# Fitting a nanobody to an alpha/beta hydrolase

The surface this nanobody covers is a helical stretch of an alpha/beta hydrolase from Limosilactobacillus reuteri, together with neighboring strands and loops. All structures here are computed, and the effects on binding are estimates that no experiment has tested.

Target sequence: MSYGYITKLSENVERQHIRYNNRYGTAIAADIYTPKNLEEDKLLPAIVIGAPYGSTKEQAAAIYANTFAQLGFATLAFDQVYMGESAGEPRHVASPDLYAESFSAAVDYLGTKAKHVNREQISVIGISGGGSWVCS

Starting nanobody: QVQLQESGGGLVQPGGSLRLSCAASGSLISDYNVGWYRQAPGKQRELVAAITTDGGTNYADSVKGRFTISRDNAKNTVYLQMNSLKPEDTAVYYCTAASIPHPELYWGQGTQVTVSS

The two are predicted to dock like this:
Amino acid sequence: MSYGYITKLSENVERQHIRYNNRYGTAIAADIYTPKNLEEDKLLPAIVIGAPYGSTKEQAAAIYANTFAQLGFATLAFDQVYMGESAGEPRHVASPDLYAESFSAAVDYLGTKAKHVNREQISVIGISGGGSWVCS
Amino acid sequence: QVQLQESGGGLVQPGGSLRLSCAASGSLISDYNVGWYRQAPGKQRELVAAITTDGGTNYADSVKGRFTISRDNAKNTVYLQMNSLKPEDTAVYYCTAASIPHPELYWGQGTQVTVSS
């Protein structure tokens, strides 16, 4: 369902809903965006996009993921633990270590499970409130 | 707002070369990830090449080894060097850019490349 997505998916981009676990066994919900019509063995550089605190993968992260997929990236936008469709317990909310683990789990998924990802070219972007972010 | 102006298109024989330029104004191109798209008549636009802010490049399989994307931040310009051109490379070529603070694609007006005998 498109409910909650802040932006329209581009005609040349496809989006897949995925789930994976972090190292604590907590289920993480994410979307992976790729250009359409990829040859079966095509490998792309990849970006992990972490939604800002208090936000979900359907909001600001979706704008970044959709745009950079149009520039030839495989992009993964995930819900932080305790946010959106991801699982978690309240005591883990806002922990710096839990936030870092969420990025690590996404990188591991991209490098081991995702199709069309060059595991040697995975970057991370954290989106924070007010336009701040972290580049890798 | 970045504004993008393509130039360097034209008519060329098969096997020939052209260099396209994407000149930016209103912002520094060094802040942008930049791509070249092309659209042949009756076809969907396709990404041909892209270059990141740190210089990483990515190419469509159909042009790899023949096309080279590069940037010259001092001239605020991104280039597409197209060698060994084939009739199937005939298209309008568009420069497009996005940055992390501005994650919307900005587009140039396009420049025509025609490869024909």

Numbering runs sequentially along each chain, without an antibody scheme. Every mutation is in the binder, and each candidate is built on and compared with the template, the best design so far.

## The binding loops against the helical face

What does I100Q do in CDR3?

Prediction: The mutation is strongly deleterious. Binder I100 packs against target Y64, I125 and W133, and its backbone hydrogen-bonds to Y64. With glutamine, no reliable binding pose emerges, suggesting that a polar amide suits this hydrophobic patch poorly.

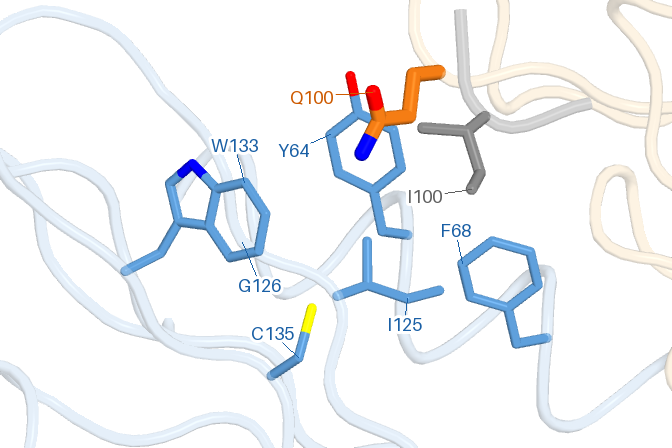
I100Q beside target Y64, I125 and W133, with the old side chain gray, the new one orange and target residues blue. Throughout, dashed lines are the polar contacts of just the one model drawn; the text goes by what most predictions agree on, which may be fewer bonds.

How does N58L/L105T, spanning CDR2 and CDR3, fare?

Prediction: This pair is also strongly deleterious. In the template, binder N58 hydrogen-bonds to the backbone of target G72, while binder L105 rests on target T67, Q70 and L71. Leucine has no side-chain hydrogen-bonding group, and threonine offers less nonpolar surface. The candidate cannot be placed confidently, and either mutation could be responsible.

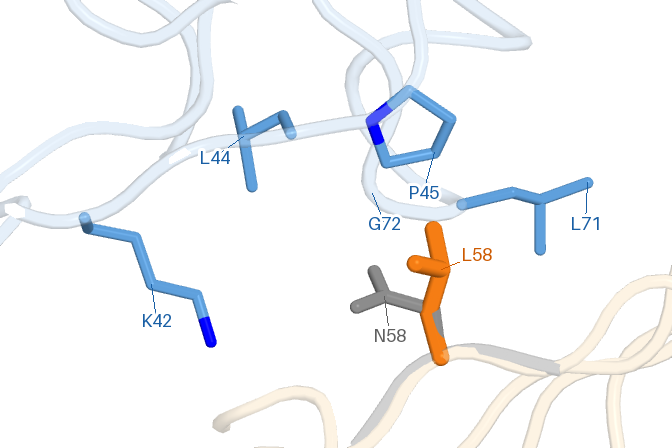
N58L, laid onto the template's pose, near target K42, P45 and G72.

What follows from N33L in CDR1?

Prediction: The change is beneficial, and this candidate becomes the template. Asparagine only grazes target F68 and L71, whereas leucine packs against both and reaches F73. A nonpolar side chain of similar size probably matches this oily cluster better.

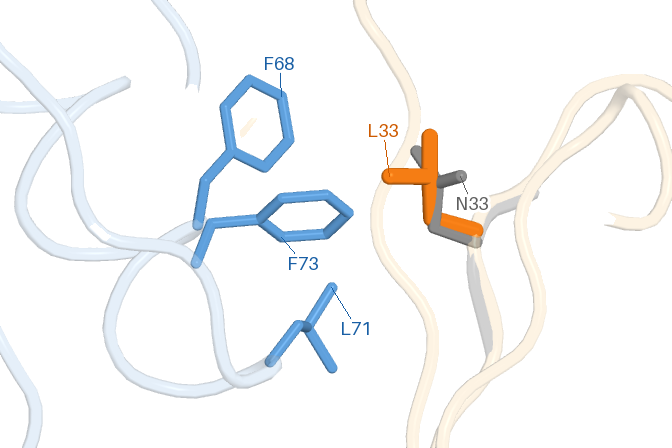
N33L with target F68, L71 and F73.

## CDR2 and the target's loops

What happens with N58G?

Prediction: The effect is deleterious. In the current template, binder N58 lies against target P45 as well as bonding to the G72 backbone. Glycine loses that bond and only brushes P45. Binder A50 gains packing on target F73, and binder T57 a backbone hydrogen bond to target Q121, but these apparently do not compensate.

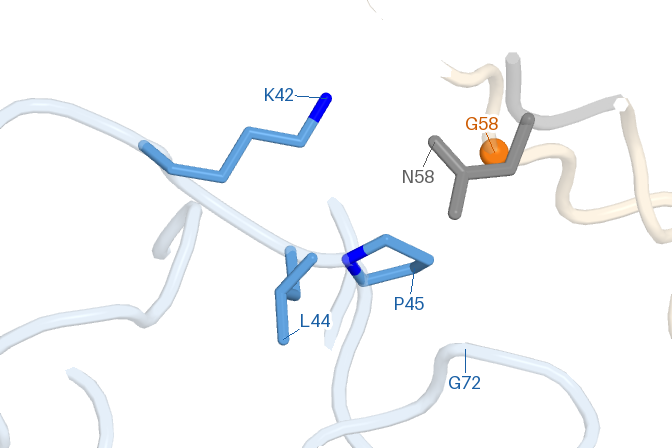
N58G near target P45 and G72.

And what about N58D?

Prediction: This mutation is deleterious too. Aspartate forms a salt bridge with target K42 but gives up the P45 packing and the G72 bond. Like glycine and leucine, it lacks a side-chain hydrogen-bond donor, so the asparagine amide may be what this site needs.

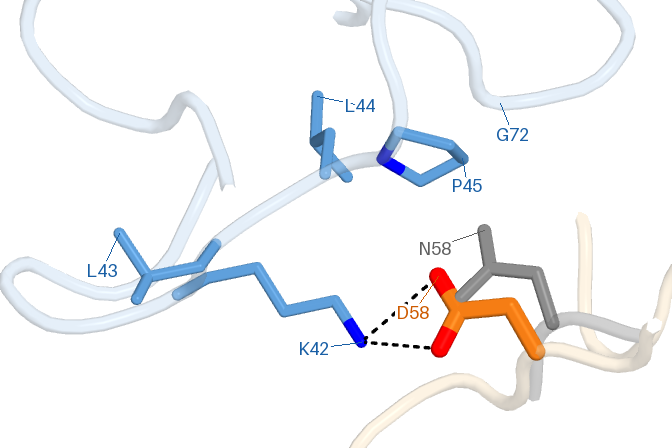
N58D with target K42, P45 and G72.

How does A50I compare?

Prediction: It is neutral, so the template keeps alanine. Alanine scarcely meets target L71, while isoleucine packs on L71 and F73, and binder I100 picks up target V134. However, binder T52 loses target F73, and binder N58 loses both its P45 packing and its G72 bond. The added bulk seems to trade one set of contacts for another.

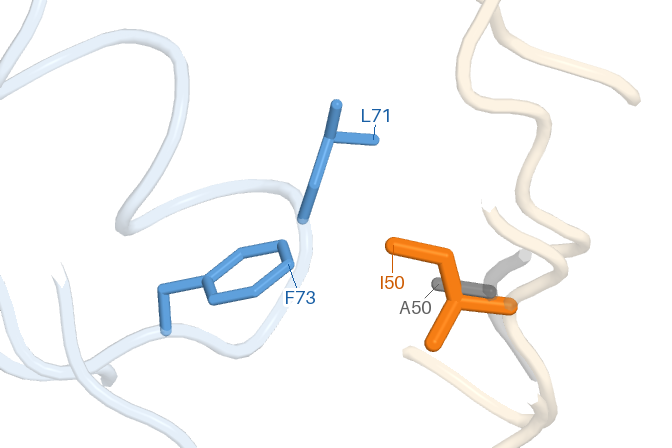
A50I beside target L71 and F73.

## CDR3 and CDR2 around the helix

What comes of P103W/L105Q in CDR3?

Prediction: The combination is strongly deleterious. Binder P103 nestles against target I63 and Y64, with a backbone hydrogen bond to T67. Tryptophan replaces its small, rigid ring with a bulky one, while glutamine puts a polar group where binder L105 meets the helix. No dependable pose remains, and the two effects cannot be separated.

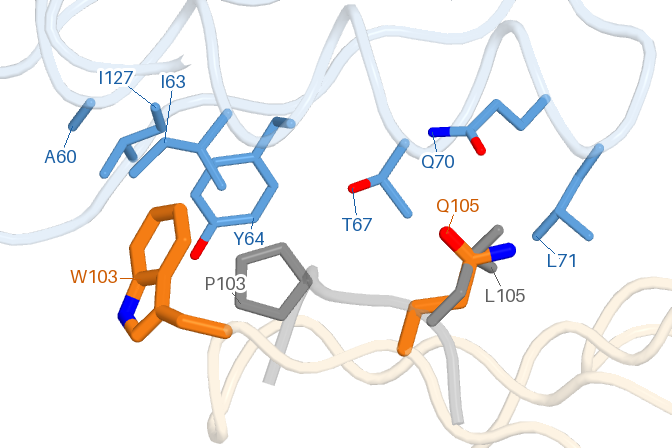
P103W/L105Q, laid onto the template's pose, near target I63, Y64, T67, Q70 and L71.

What if the mutations are A98P/P103L?

Prediction: A strongly deleterious result, again without a credible pose. Binder A98 makes only glancing contact with target T67, whereas binder P103 sits firmly on the helix. Adding one proline and removing another could reshape CDR3, though this is only an inference.

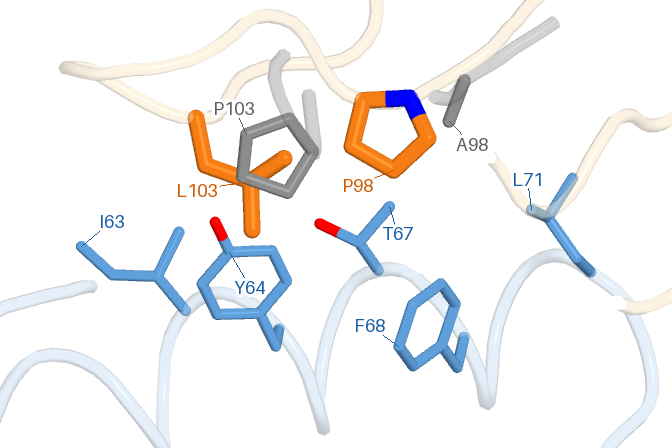
A98P/P103L with target I63, Y64, T67 and F68.

Where does T52V/L105S lead?

Prediction: The outcome is strongly deleterious, and the binder's placement becomes uncertain. Binder T52 packs on target F73, and valine keeps its shape but drops its hydroxyl. Serine at binder position 105 removes most of the side chain that covers target T67, Q70 and L71. That loss is a plausible cause, but it is not tested alone.

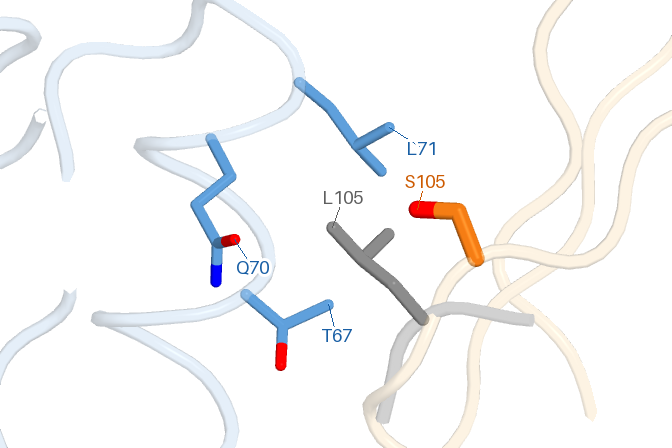
L105S near target T67, Q70 and L71.

How does T52F/A98S perform?

Prediction: Together, these mutations are strongly deleterious. Binder F52 extends beyond target F73 to I47, F68, S123 and I125, and binder D54 gains a hydrogen bond to S123. Binder S98 lightly touches target T67, as alanine did, along with F68 and W133. These richer contacts do not explain the result.

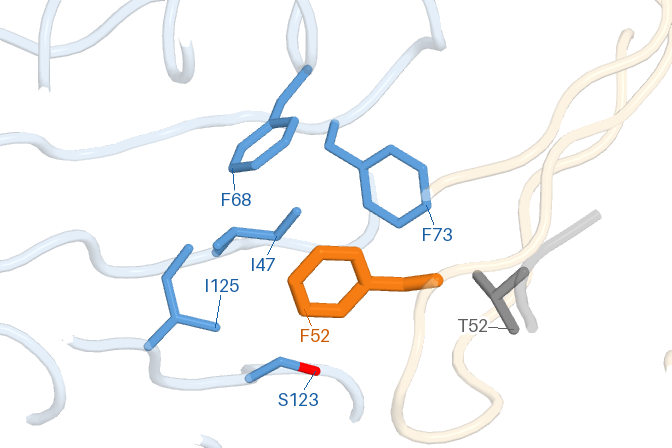
T52F among target I47, F68, F73, S123 and I125.

What is the effect of P103E/L105S?

Prediction: It is strongly deleterious, with no convincing pose. Glutamate brings a charge to where proline meets target I63 and Y64, and serine again shortens the side chain facing target L71. Both plausibly weaken nonpolar packing along the helix, in unknown shares.

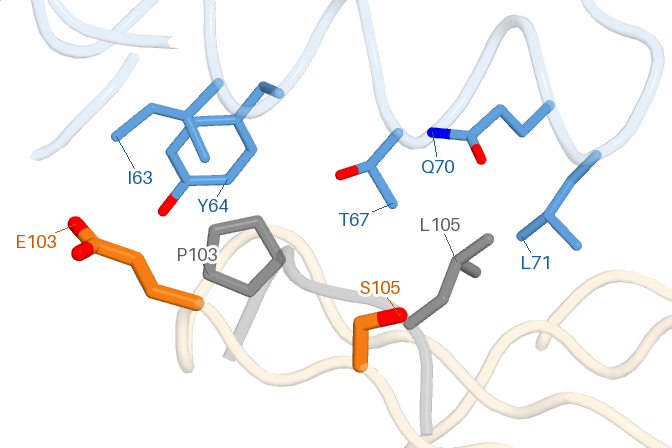
P103E/L105S, laid onto the template's pose, beside target I63, Y64, T67, Q70 and L71.

## The aromatic patch and its borders

What does L33H change in CDR1?

Prediction: The swap is neutral, and leucine stays. Histidine keeps the packing on target F68 and F73 but loses L71. Elsewhere, binder D61 gains contact with target E39, and binder N58 comes away from target P45. Packing on the two phenylalanines may therefore matter more than strict hydrophobicity at binder position 33.

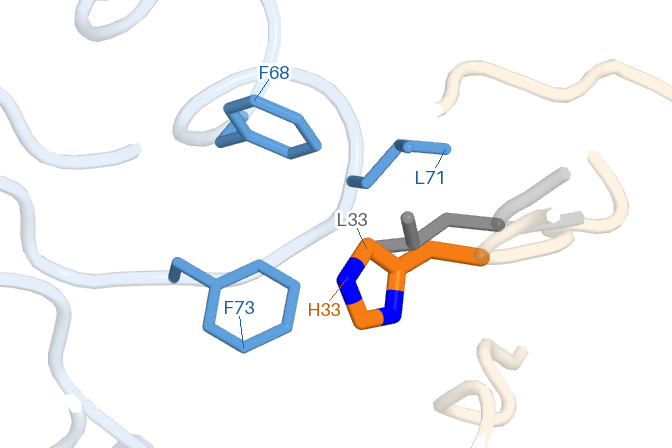
L33H with target F68, L71 and F73.

How does T52S/L105Y turn out?

Prediction: This candidate's mutations are deleterious. Serine still meets target F73, and tyrosine preserves leucine's packing on target T67, Q70 and L71 while adding a hydrogen bond to the T67 backbone. Binder A50 and N58 gain packing on target F73 and G72, respectively. Yet hydrogen bonds from binder Y37 to target N12 and from binder N58 to target G72 disappear, which may outweigh the gains.

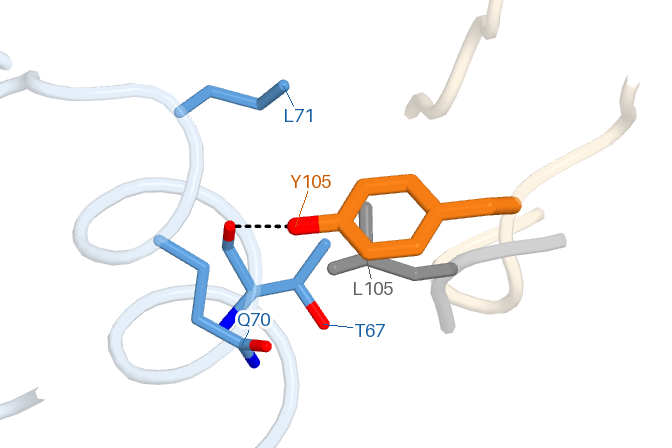
L105Y against target T67, Q70 and L71.

What results from I100V/L105V?

Prediction: The double mutation is strongly deleterious and leaves no trustworthy pose. Both side chains stay hydrophobic but lose a carbon, one facing target Y64 and I125, the other target T67, Q70 and L71. Reach may matter as well as chemistry, although neither valine is tried separately.

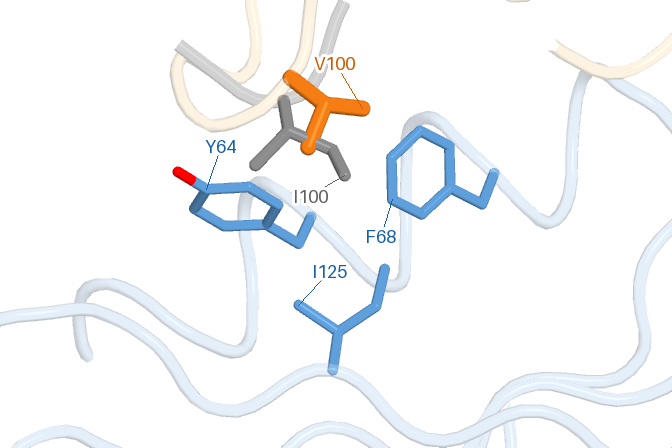
I100V, laid onto the template's pose, near target Y64, F68 and I125.

What does T52R/G56I do in CDR2?

Prediction: The pair is beneficial and becomes the template. Arginine keeps threonine's contact with target F73, adds packing on I47 and S123, and hydrogen-bonds to the backbones of A46 and Q121. Its long stem and polar tip seem suited to this mixed surface. Isoleucine packs on target P45 and Q121, where glycine had no lasting contact, and binder A50 gains target F73. Neither mutation can be credited alone.

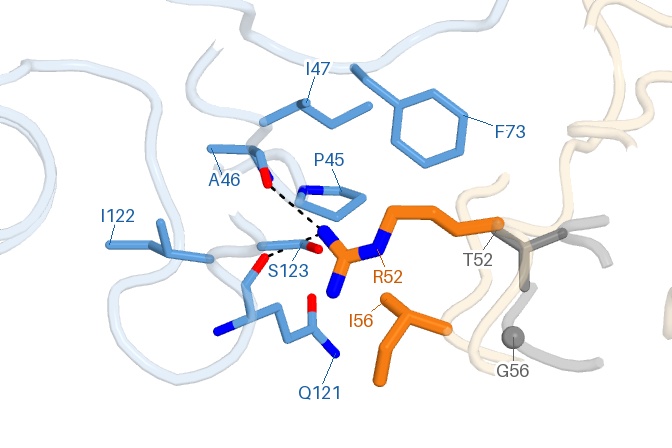
T52R/G56I with target P45, A46, I47, F73, Q121 and S123.

## What this surface asks of a binder

The best design carries N33L/T52R/G56I. It is predicted to be far better than the start, with moderate confidence in its modeled interface.

Final nanobody: QVQLQESGGGLVQPGGSLRLSCAASGSLISDYLVGWYRQAPGKQRELVAAIRTDGITNYADSVKGRFTISRDNAKNTVYLQMNSLKPEDTAVYYCTAASIPHPELYWGQGTQVTVSS

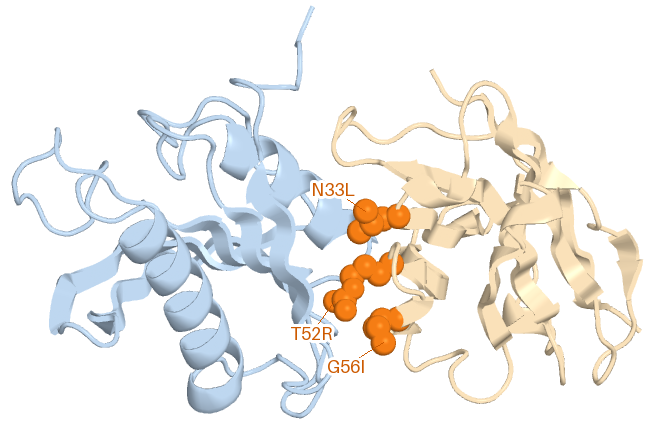
The final complex, with the target pale blue, the binder pale orange and the side chains that differ from the start as orange spheres.

Along the target's helix, the predictions favor keeping binder I100, P103 and L105: a full-length hydrophobic side chain at target Y64 and I125, a compact ring at I63 and Y64, and a leucine across T67, Q70 and L71. Every candidate altering these positions is predicted to do worse, though only I100Q is tested alone. Binder framework residues also contribute, with Y37 bonding to target N12 and Q70, L47 packing on L71, and D61 pairing with K42.

Against target F68 and F73, the predictions favor leucine or histidine at binder position 33. On the neighboring strands and loops, they favor binder R52 and I56 together, supplying backbone-directed hydrogen bonds and nonpolar packing, along with the amide of binder N58 at target G72.

They argue against glutamine at binder position 100, shortening the CDR3 side chains that meet the helix, and trading the N58 hydrogen bond for a salt bridge. Extra bulk at binder position 50 brings no predicted gain.